Side-chain swaps in an antibody Fv against a DUF2019 protein

The target was a DUF2019 domain-containing protein from Negativicutes.

Target sequence: MRALEQILEEFVEACLKQEDSLKRGDSKTGNKQYRIINDIRRDLKANPKYGIEKLIPFLEHSSANVRLNTAFCLIPLLPEQARNVLAIVAAGRGAVAFNAKMTLSEWEKGNLKFD

Starting Fv, numbered sequentially along each chain: VH: EVQLVESGGGLVQPGGSLRLSCAASGFTFSLYAMNWVRQAPGKGLEWVGEILNIFFGYTTHYAESVKGRFTISRDDSKNSLYLQMNSLKTEDTAVYYCARLLDDPFDDDNENYQKSPWGQGTTVTVSS VL: DIVMTQTPLSLSVTPGQPASISCKSSQSLLSSSGSDDLNWVLQKPGQSPQRLIYEASNRDSGVPDRFSGSGSGTDFTLKISRVEAEDVGVYYCMQSYKSYTFGQGTKLEIK

The two are predicted to dock like this:
Amino acid sequence: MRALEQILEEFVEACLKQEDSLKRGDSKTGNKQYRIINDIRRDLKANPKYGIEKLIPFLEHSSANVRLNTAFCLIPLLPEQARNVLAIVAAGRGAVAFNAKMTLSEWEKGNLKFD
Amino acid sequence: EVQLVESGGGLVQPGGSLRLSCAASGFTFSLYAMNWVRQAPGKGLEWVGEILNIFFGYTTHYAESVKGRFTISRDDSKNSLYLQMNSLKTEDTAVYYCARLLDDPFDDDNENYQKSPWGQGTTVTVSS
Amino acid sequence: DIVMTQTPLSLSVTPGQPASISCKSSQSLLSSSGSDDLNWVLQKPGQSPQRLIYEASNRDSGVPDRFSGSGSGTDFTLKISRVEAEDVGVYYCMQSYKSYTFGQGTKLEIK
């Protein structure tokens, strides 16, 4: 089992690589980062020692894509905070803002899955 | 140039299956939700379904008329969108369009004139 | 399901005259971001469809300014200030609020 600090570092790195892959159209890298991010989300959710709340400080991260992915992961736990973060990111520019807008749209439709 | 090119249409009997393909070029395909829209002869446009991008885990949504019979998939490494059609009915006879129905997220100015591109369509005929 | 209703279904216009097409949705298309998720699509004879208007009133690049969209919530209008021969085709409204739904189409012809 990896230390929590390692897991959190991997989460941030994956979010940053995901953002870069979207800007470059590198779908192979993007798919890998998406899988890594979701594996970490599931591991934290299922872990009796850590929990998904360990991501909460990343709602204030300097990277908009880290804030976006963090807010997505925290929707079940902190829906109002997650909505506020997603709305702020959606008001920005570029691929990350577009994805935040899509996340809010899919949430409004009831289509998001958290398992 | 932004292009969407459908293929795989043809004549098939009721109850049969057919797979449509759409080849995309001229834009970063992996960033976009993609759609299938159809038009029966002499009729209006009918949305068939969508597939979201990898960020949303390639989630799909379908019109009620095709749910359970049609499956949308994509391969971002090949810039390709697919429609698998099973248990085909005569009312599925239509021209099928591949379309990007949402705006280009990277167009911060007026240089992208190919917003919301549609393909030329491929014809599916379901007949005895 | 969101039902989109267009009127009229057919329109015959003398060149240079205005045209107006109405679109009503069965529920509000005003999104949480404050925009109306209503689009206008034109299919010219023998061509693939093309979007003209998004978010109720924004013209796509290359669309002539004689086309204008208006409305909010459930009631929307497409206006052509002076119809030209090249405007012939079928006009669809399309909601993008919850997946997608097209109106029945309005066929525009020149008298």

Every structure and every gain, loss or tie described here was computed rather than measured.

1. Carrying heavy F56S, heavy P105G and light Y97F, the binder was predicted to attach far less firmly than the starting template. Heavy Phe56 had rested against target Met102 and Thr103, and heavy Pro105 against target Phe98, while light Tyr97 had grazed target Glu108 and Lys109. The variant could not be placed reliably on the target. Lost hydrophobic surface was a plausible cause, though no single swap could be blamed, and none was kept.

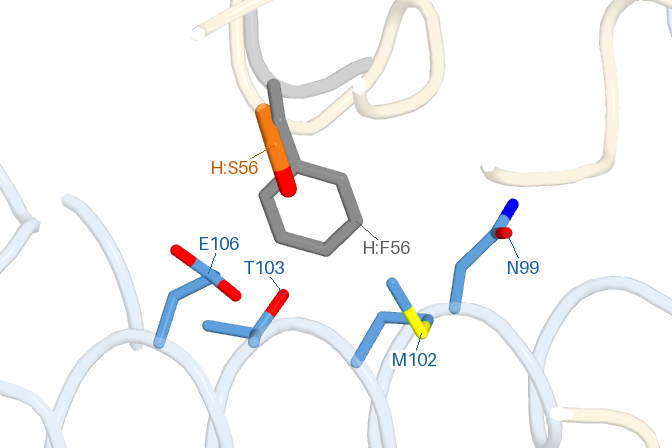
Heavy F56S is shown with the old side chain in gray, the new one in orange, and target Asn99, Met102, Thr103 and Glu106 in blue. Each close-up shows one of several predicted models, with close polar atoms joined by dashes; only those that persist from model to model count as bonds in the text.

2. When introduced into the template, heavy F55L severely impaired predicted binding. In CDR-H2, Phe55 had nestled among target Gln18, Leu68, Asn69 and Asn99, whereas leucine gave no trustworthy complex. Leucine is also hydrophobic, so the site probably needed the size or flatness of the ring. The template stood.

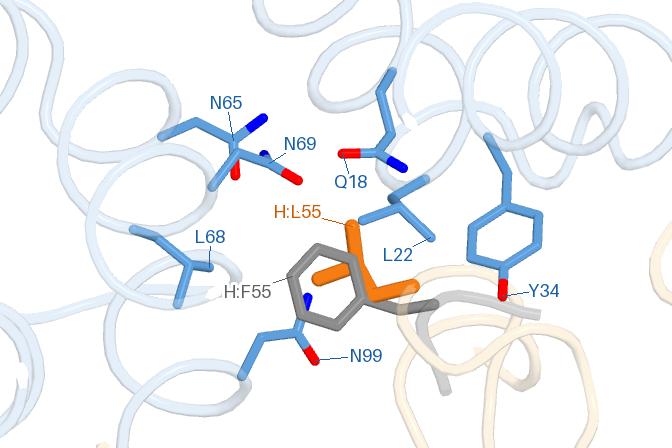
Heavy F55L is shown among target residues including Gln18, Leu68, Asn69 and Asn99.

3. The light E55D swap left predicted affinity about the same. Neither glutamate nor the shorter aspartate made lasting contact with the target from this CDR-L2 position, and the charge was conserved, which likely explained the tie. The swap was not retained.

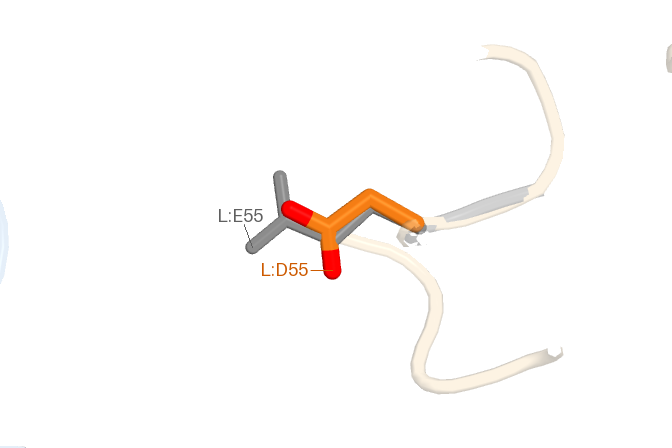
Light E55D is shown with the old binder laid onto the new pose and no target residue near enough to draw.

4. With heavy F55P, the binder was expected to hold the target far less firmly. The ring that had met target Gln18, Leu68, Asn69 and Asn99 was gone, and no dependable binding arrangement emerged. Proline offers little reach and may also have distorted the loop. Heavy Phe55 stayed.

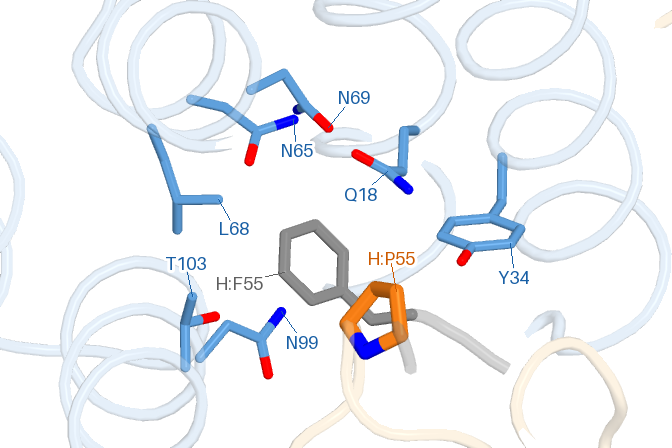
Heavy F55P appears beside target residues including Gln18, Tyr34, Leu68 and Asn99.

5. Placed in CDR-H3, heavy D104F greatly improved modelled binding. The aspartate had lacked a stable partner, whereas phenylalanine lay against target Lys101. Lysine has a long hydrocarbon stem beneath its charge, and covering it with a ring probably outweighed the contact lost between heavy Phe55 and target Asn69. This variant became the template.

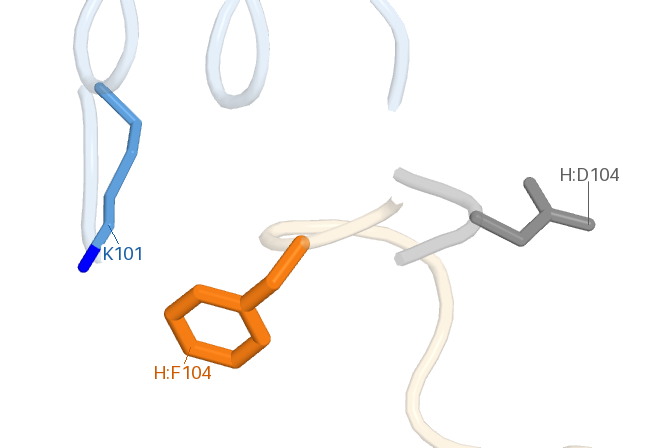
Heavy D104F is shown with target Lys101, the old binder overlaid on the new pose.

6. The heavy I54N swap boosted predicted affinity. Isoleucine at this CDR-H2 position had touched target Leu22, Gly30 and Asn31, while asparagine hydrogen-bonded to that same Asn31. Heavy Tyr58 also settled against target Asn31 and hydrogen-bonded to it, and heavy Phe55 regained target Asn69. The target's amide seemed better served by polar partners than by hydrocarbon. The swap was carried forward.

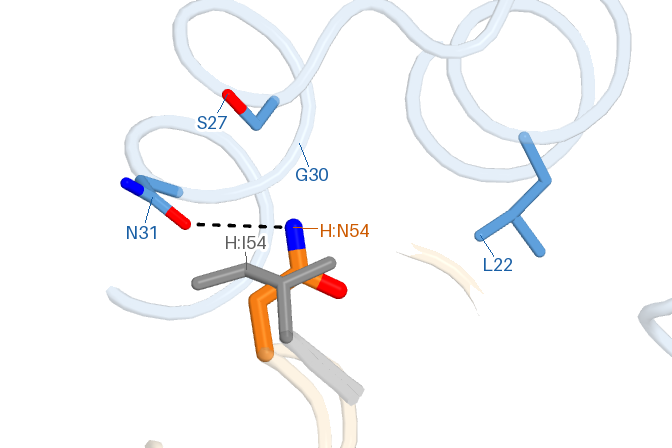
Heavy I54N is shown with target Leu22, Ser27, Gly30 and Asn31.

7. Carrying heavy G57K, the binder was predicted to attach less firmly. Lysine leaned on target Tyr34, which glycine had only brushed, and heavy Ser30 gained a hydrogen bond to the backbone of target Leu22. However, heavy Tyr58 let go of target Asn31, and heavy Asp76 left target Ser27. Fitting a long side chain into CDR-H2 apparently cost more than it added, and the template was unchanged.

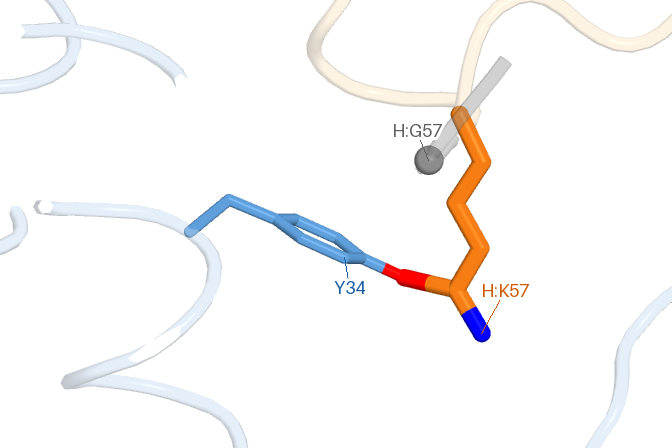
Heavy G57K appears next to target Tyr34.

8. When introduced together, heavy F55T and heavy F106P sharply impaired computed binding. Threonine hydrogen-bonded to target Asn99 but gave up the ring's contacts with target Gln18, Leu68 and Asn69. In CDR-H3, Phe106 had lain against target Lys101, while proline merely skimmed target Gly94. Earlier variants made the loss of heavy Phe55 the likelier cause, although the proline could have contributed. Both swaps were dropped.

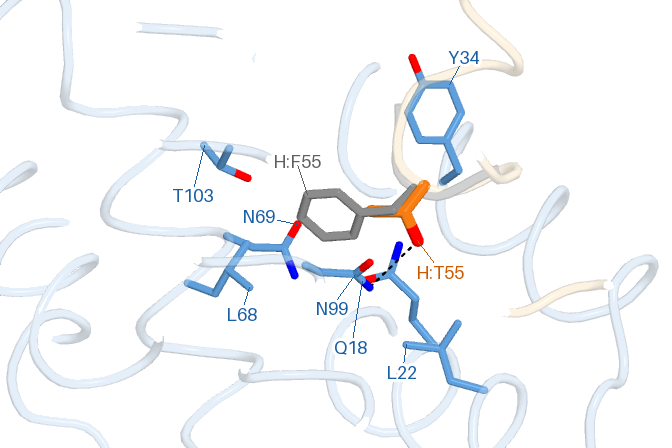
Heavy F55T is shown among target residues including Gln18, Leu68, Asn69 and Asn99.

9. The light S33L and light S96G swaps together raised predicted affinity. Neither serine had engaged the target consistently. In CDR-L1, leucine reached target Ala87, Lys101 and Leu104, while the glycine in CDR-L3 made only glancing contact with target Lys109. Burial of nonpolar surface by leucine was a reasonable explanation, but neither swap was tried alone. Both entered the template.

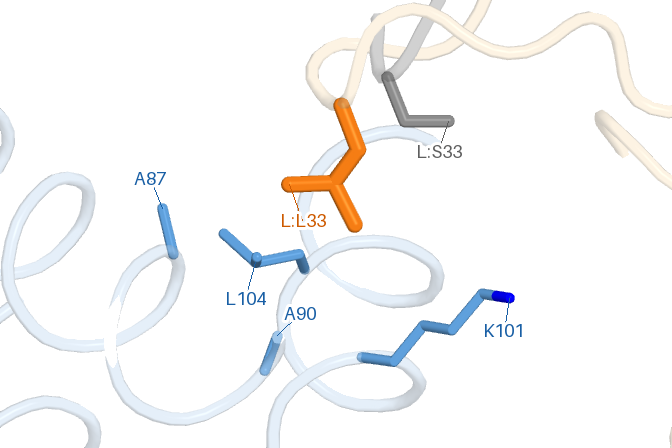
Light S33L is shown with target Ala87, Ala90, Lys101 and Leu104.

10. With light Y97K, the binder was expected to attach about as firmly as the template. The CDR-L3 tyrosine had grazed target Glu108 and Lys109, and lysine formed a salt bridge with that glutamate. Heavy Phe55 and Phe56 also reached target Phe72. These additions brought no clear benefit, perhaps because pairing charges means stripping water from them. The template stayed as it was.

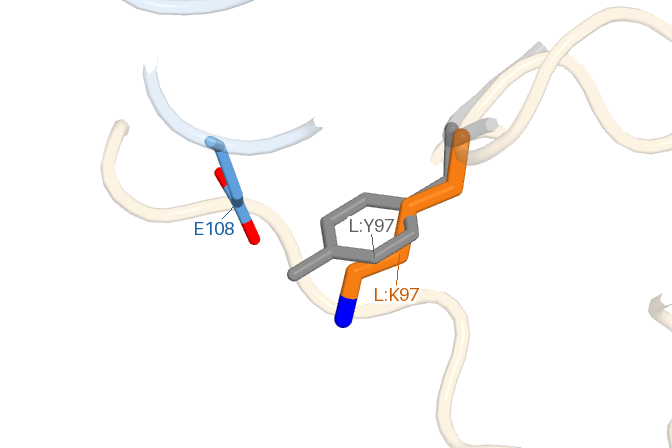
Light Y97K appears beside target Glu108.

11. Introduced alone, heavy F106S had little effect on modelled binding. In this template the ring had covered target Gly94 and Ala95, whereas serine found no regular partner. Heavy Tyr32 gained contact with target Phe98 as heavy Leu102 lost it, and light Leu33 slipped off target Ala87. This ring therefore seemed dispensable despite touching the target, but the swap was not adopted.

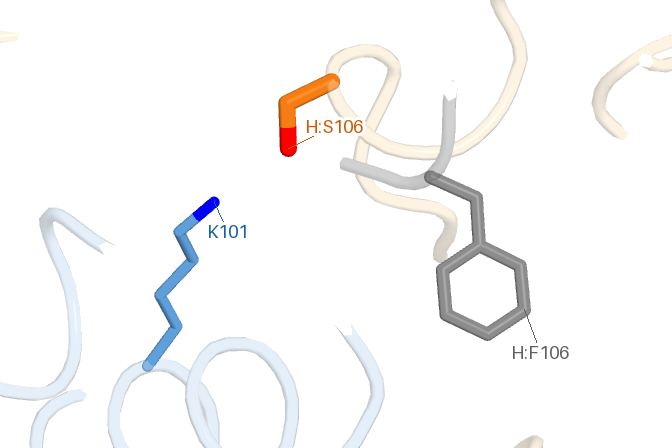
Heavy F106S is shown with target Lys101, the old binder superimposed on the new pose.

12. The heavy N53P swap badly compromised predicted affinity. Asparagine in CDR-H2 had hydrogen-bonded to target Asn99, while proline scarcely reached target Met102. The binder shifted on the target, and heavy Leu52 lost its own contact with that methionine. Both the missing bond and a constrained backbone could have been responsible. Heavy Asn53 was retained.

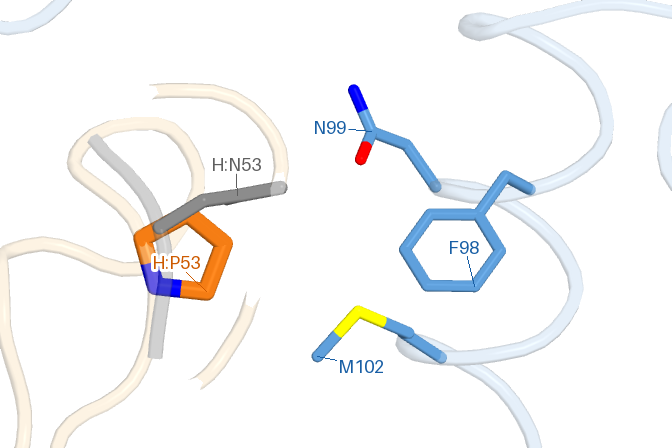
Heavy N53P is shown with target Phe98, Asn99 and Met102.

13. Carrying heavy F55S and light S99F, the binder was predicted to attach less firmly. The new serine hydrogen-bonded to target Asn99 but no longer reached target Gln18, Leu68 or Asn69. In CDR-L3, phenylalanine pressed against target Lys109 and Asn111, where serine had only brushed the lysine. Heavy Glu50 gained a salt bridge to target Lys109, and heavy Asn54 a hydrogen bond to the backbone of target Ser27. These gains may have softened the loss of heavy Phe55, but neither swap was kept.

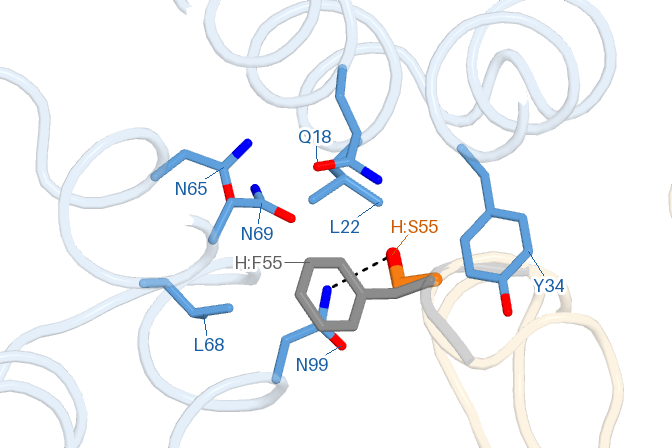
Heavy F55S appears among target residues including Gln18, Leu68, Asn69 and Asn99.

14. When introduced together, heavy Y32F, light Y97K and light Y100D improved predicted binding. In CDR-H1, phenylalanine met target Phe98, where tyrosine had made no lasting contact. Light Lys97 replaced a faint touch with a salt bridge to target Glu108, while light position 100 stayed disengaged. Heavy Phe55 and Phe56 gained target Phe72, heavy Phe104 took over target Met102 from heavy Leu52 and Leu102, and light Leu33 lost target Ala87. Since light Y97K alone had been neutral, the gain presumably required at least one of its companions. All three were kept.

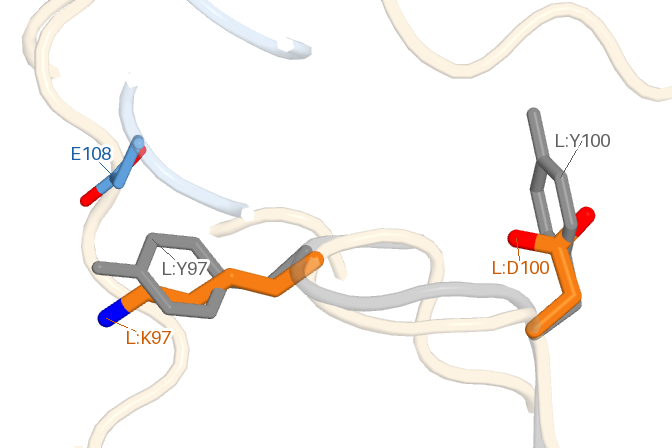
Light Y97K and light Y100D are shown with target Glu108.

Variant 14 was the best overall, with predicted binding far better than that of the starting Fv. It carried heavy Y32F, I54N and D104F, with light S33L, S96G, Y97K and Y100D.

Final sequence: VH: EVQLVESGGGLVQPGGSLRLSCAASGFTFSLFAMNWVRQAPGKGLEWVGEILNNFFGYTTHYAESVKGRFTISRDDSKNSLYLQMNSLKTEDTAVYYCARLLDFPFDDDNENYQKSPWGQGTTVTVSS VL: DIVMTQTPLSLSVTPGQPASISCKSSQSLLSSLGSDDLNWVLQKPGQSPQRLIYEASNRDSGVPDRFSGSGSGTDFTLKISRVEAEDVGVYYCMQGKKSDTFGQGTKLEIK

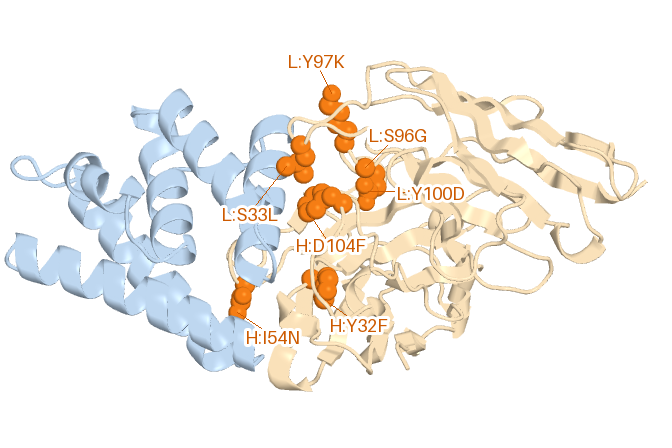
The whole final complex is shown with the target in pale blue, the binder in pale orange, and side chains that differ from the start as orange spheres.

Against this target, the predictions favored aromatic rings laid on its helices. Heavy Phe55 sat among target Gln18, Leu68, Asn69, Phe72 and Asn99, and heavy Phe104 ended up against target Phe98, Lys101, Met102 and Ser105. Around them, small amides were preferred at heavy 53 and 54, bonding to target Asn99 and Asn31 respectively. Nonpolar side chains also appeared useful at heavy 32, heavy 56 and light 33, although that evidence came only from combined swaps.

The predictions argued against replacing heavy Phe55 with smaller residues, putting proline at heavy 53, or putting lysine at heavy 57. Contact alone was a poor guide to computed affinity, since neither adding a salt bridge at light 97 nor removing the ring at heavy 106 made much difference by itself.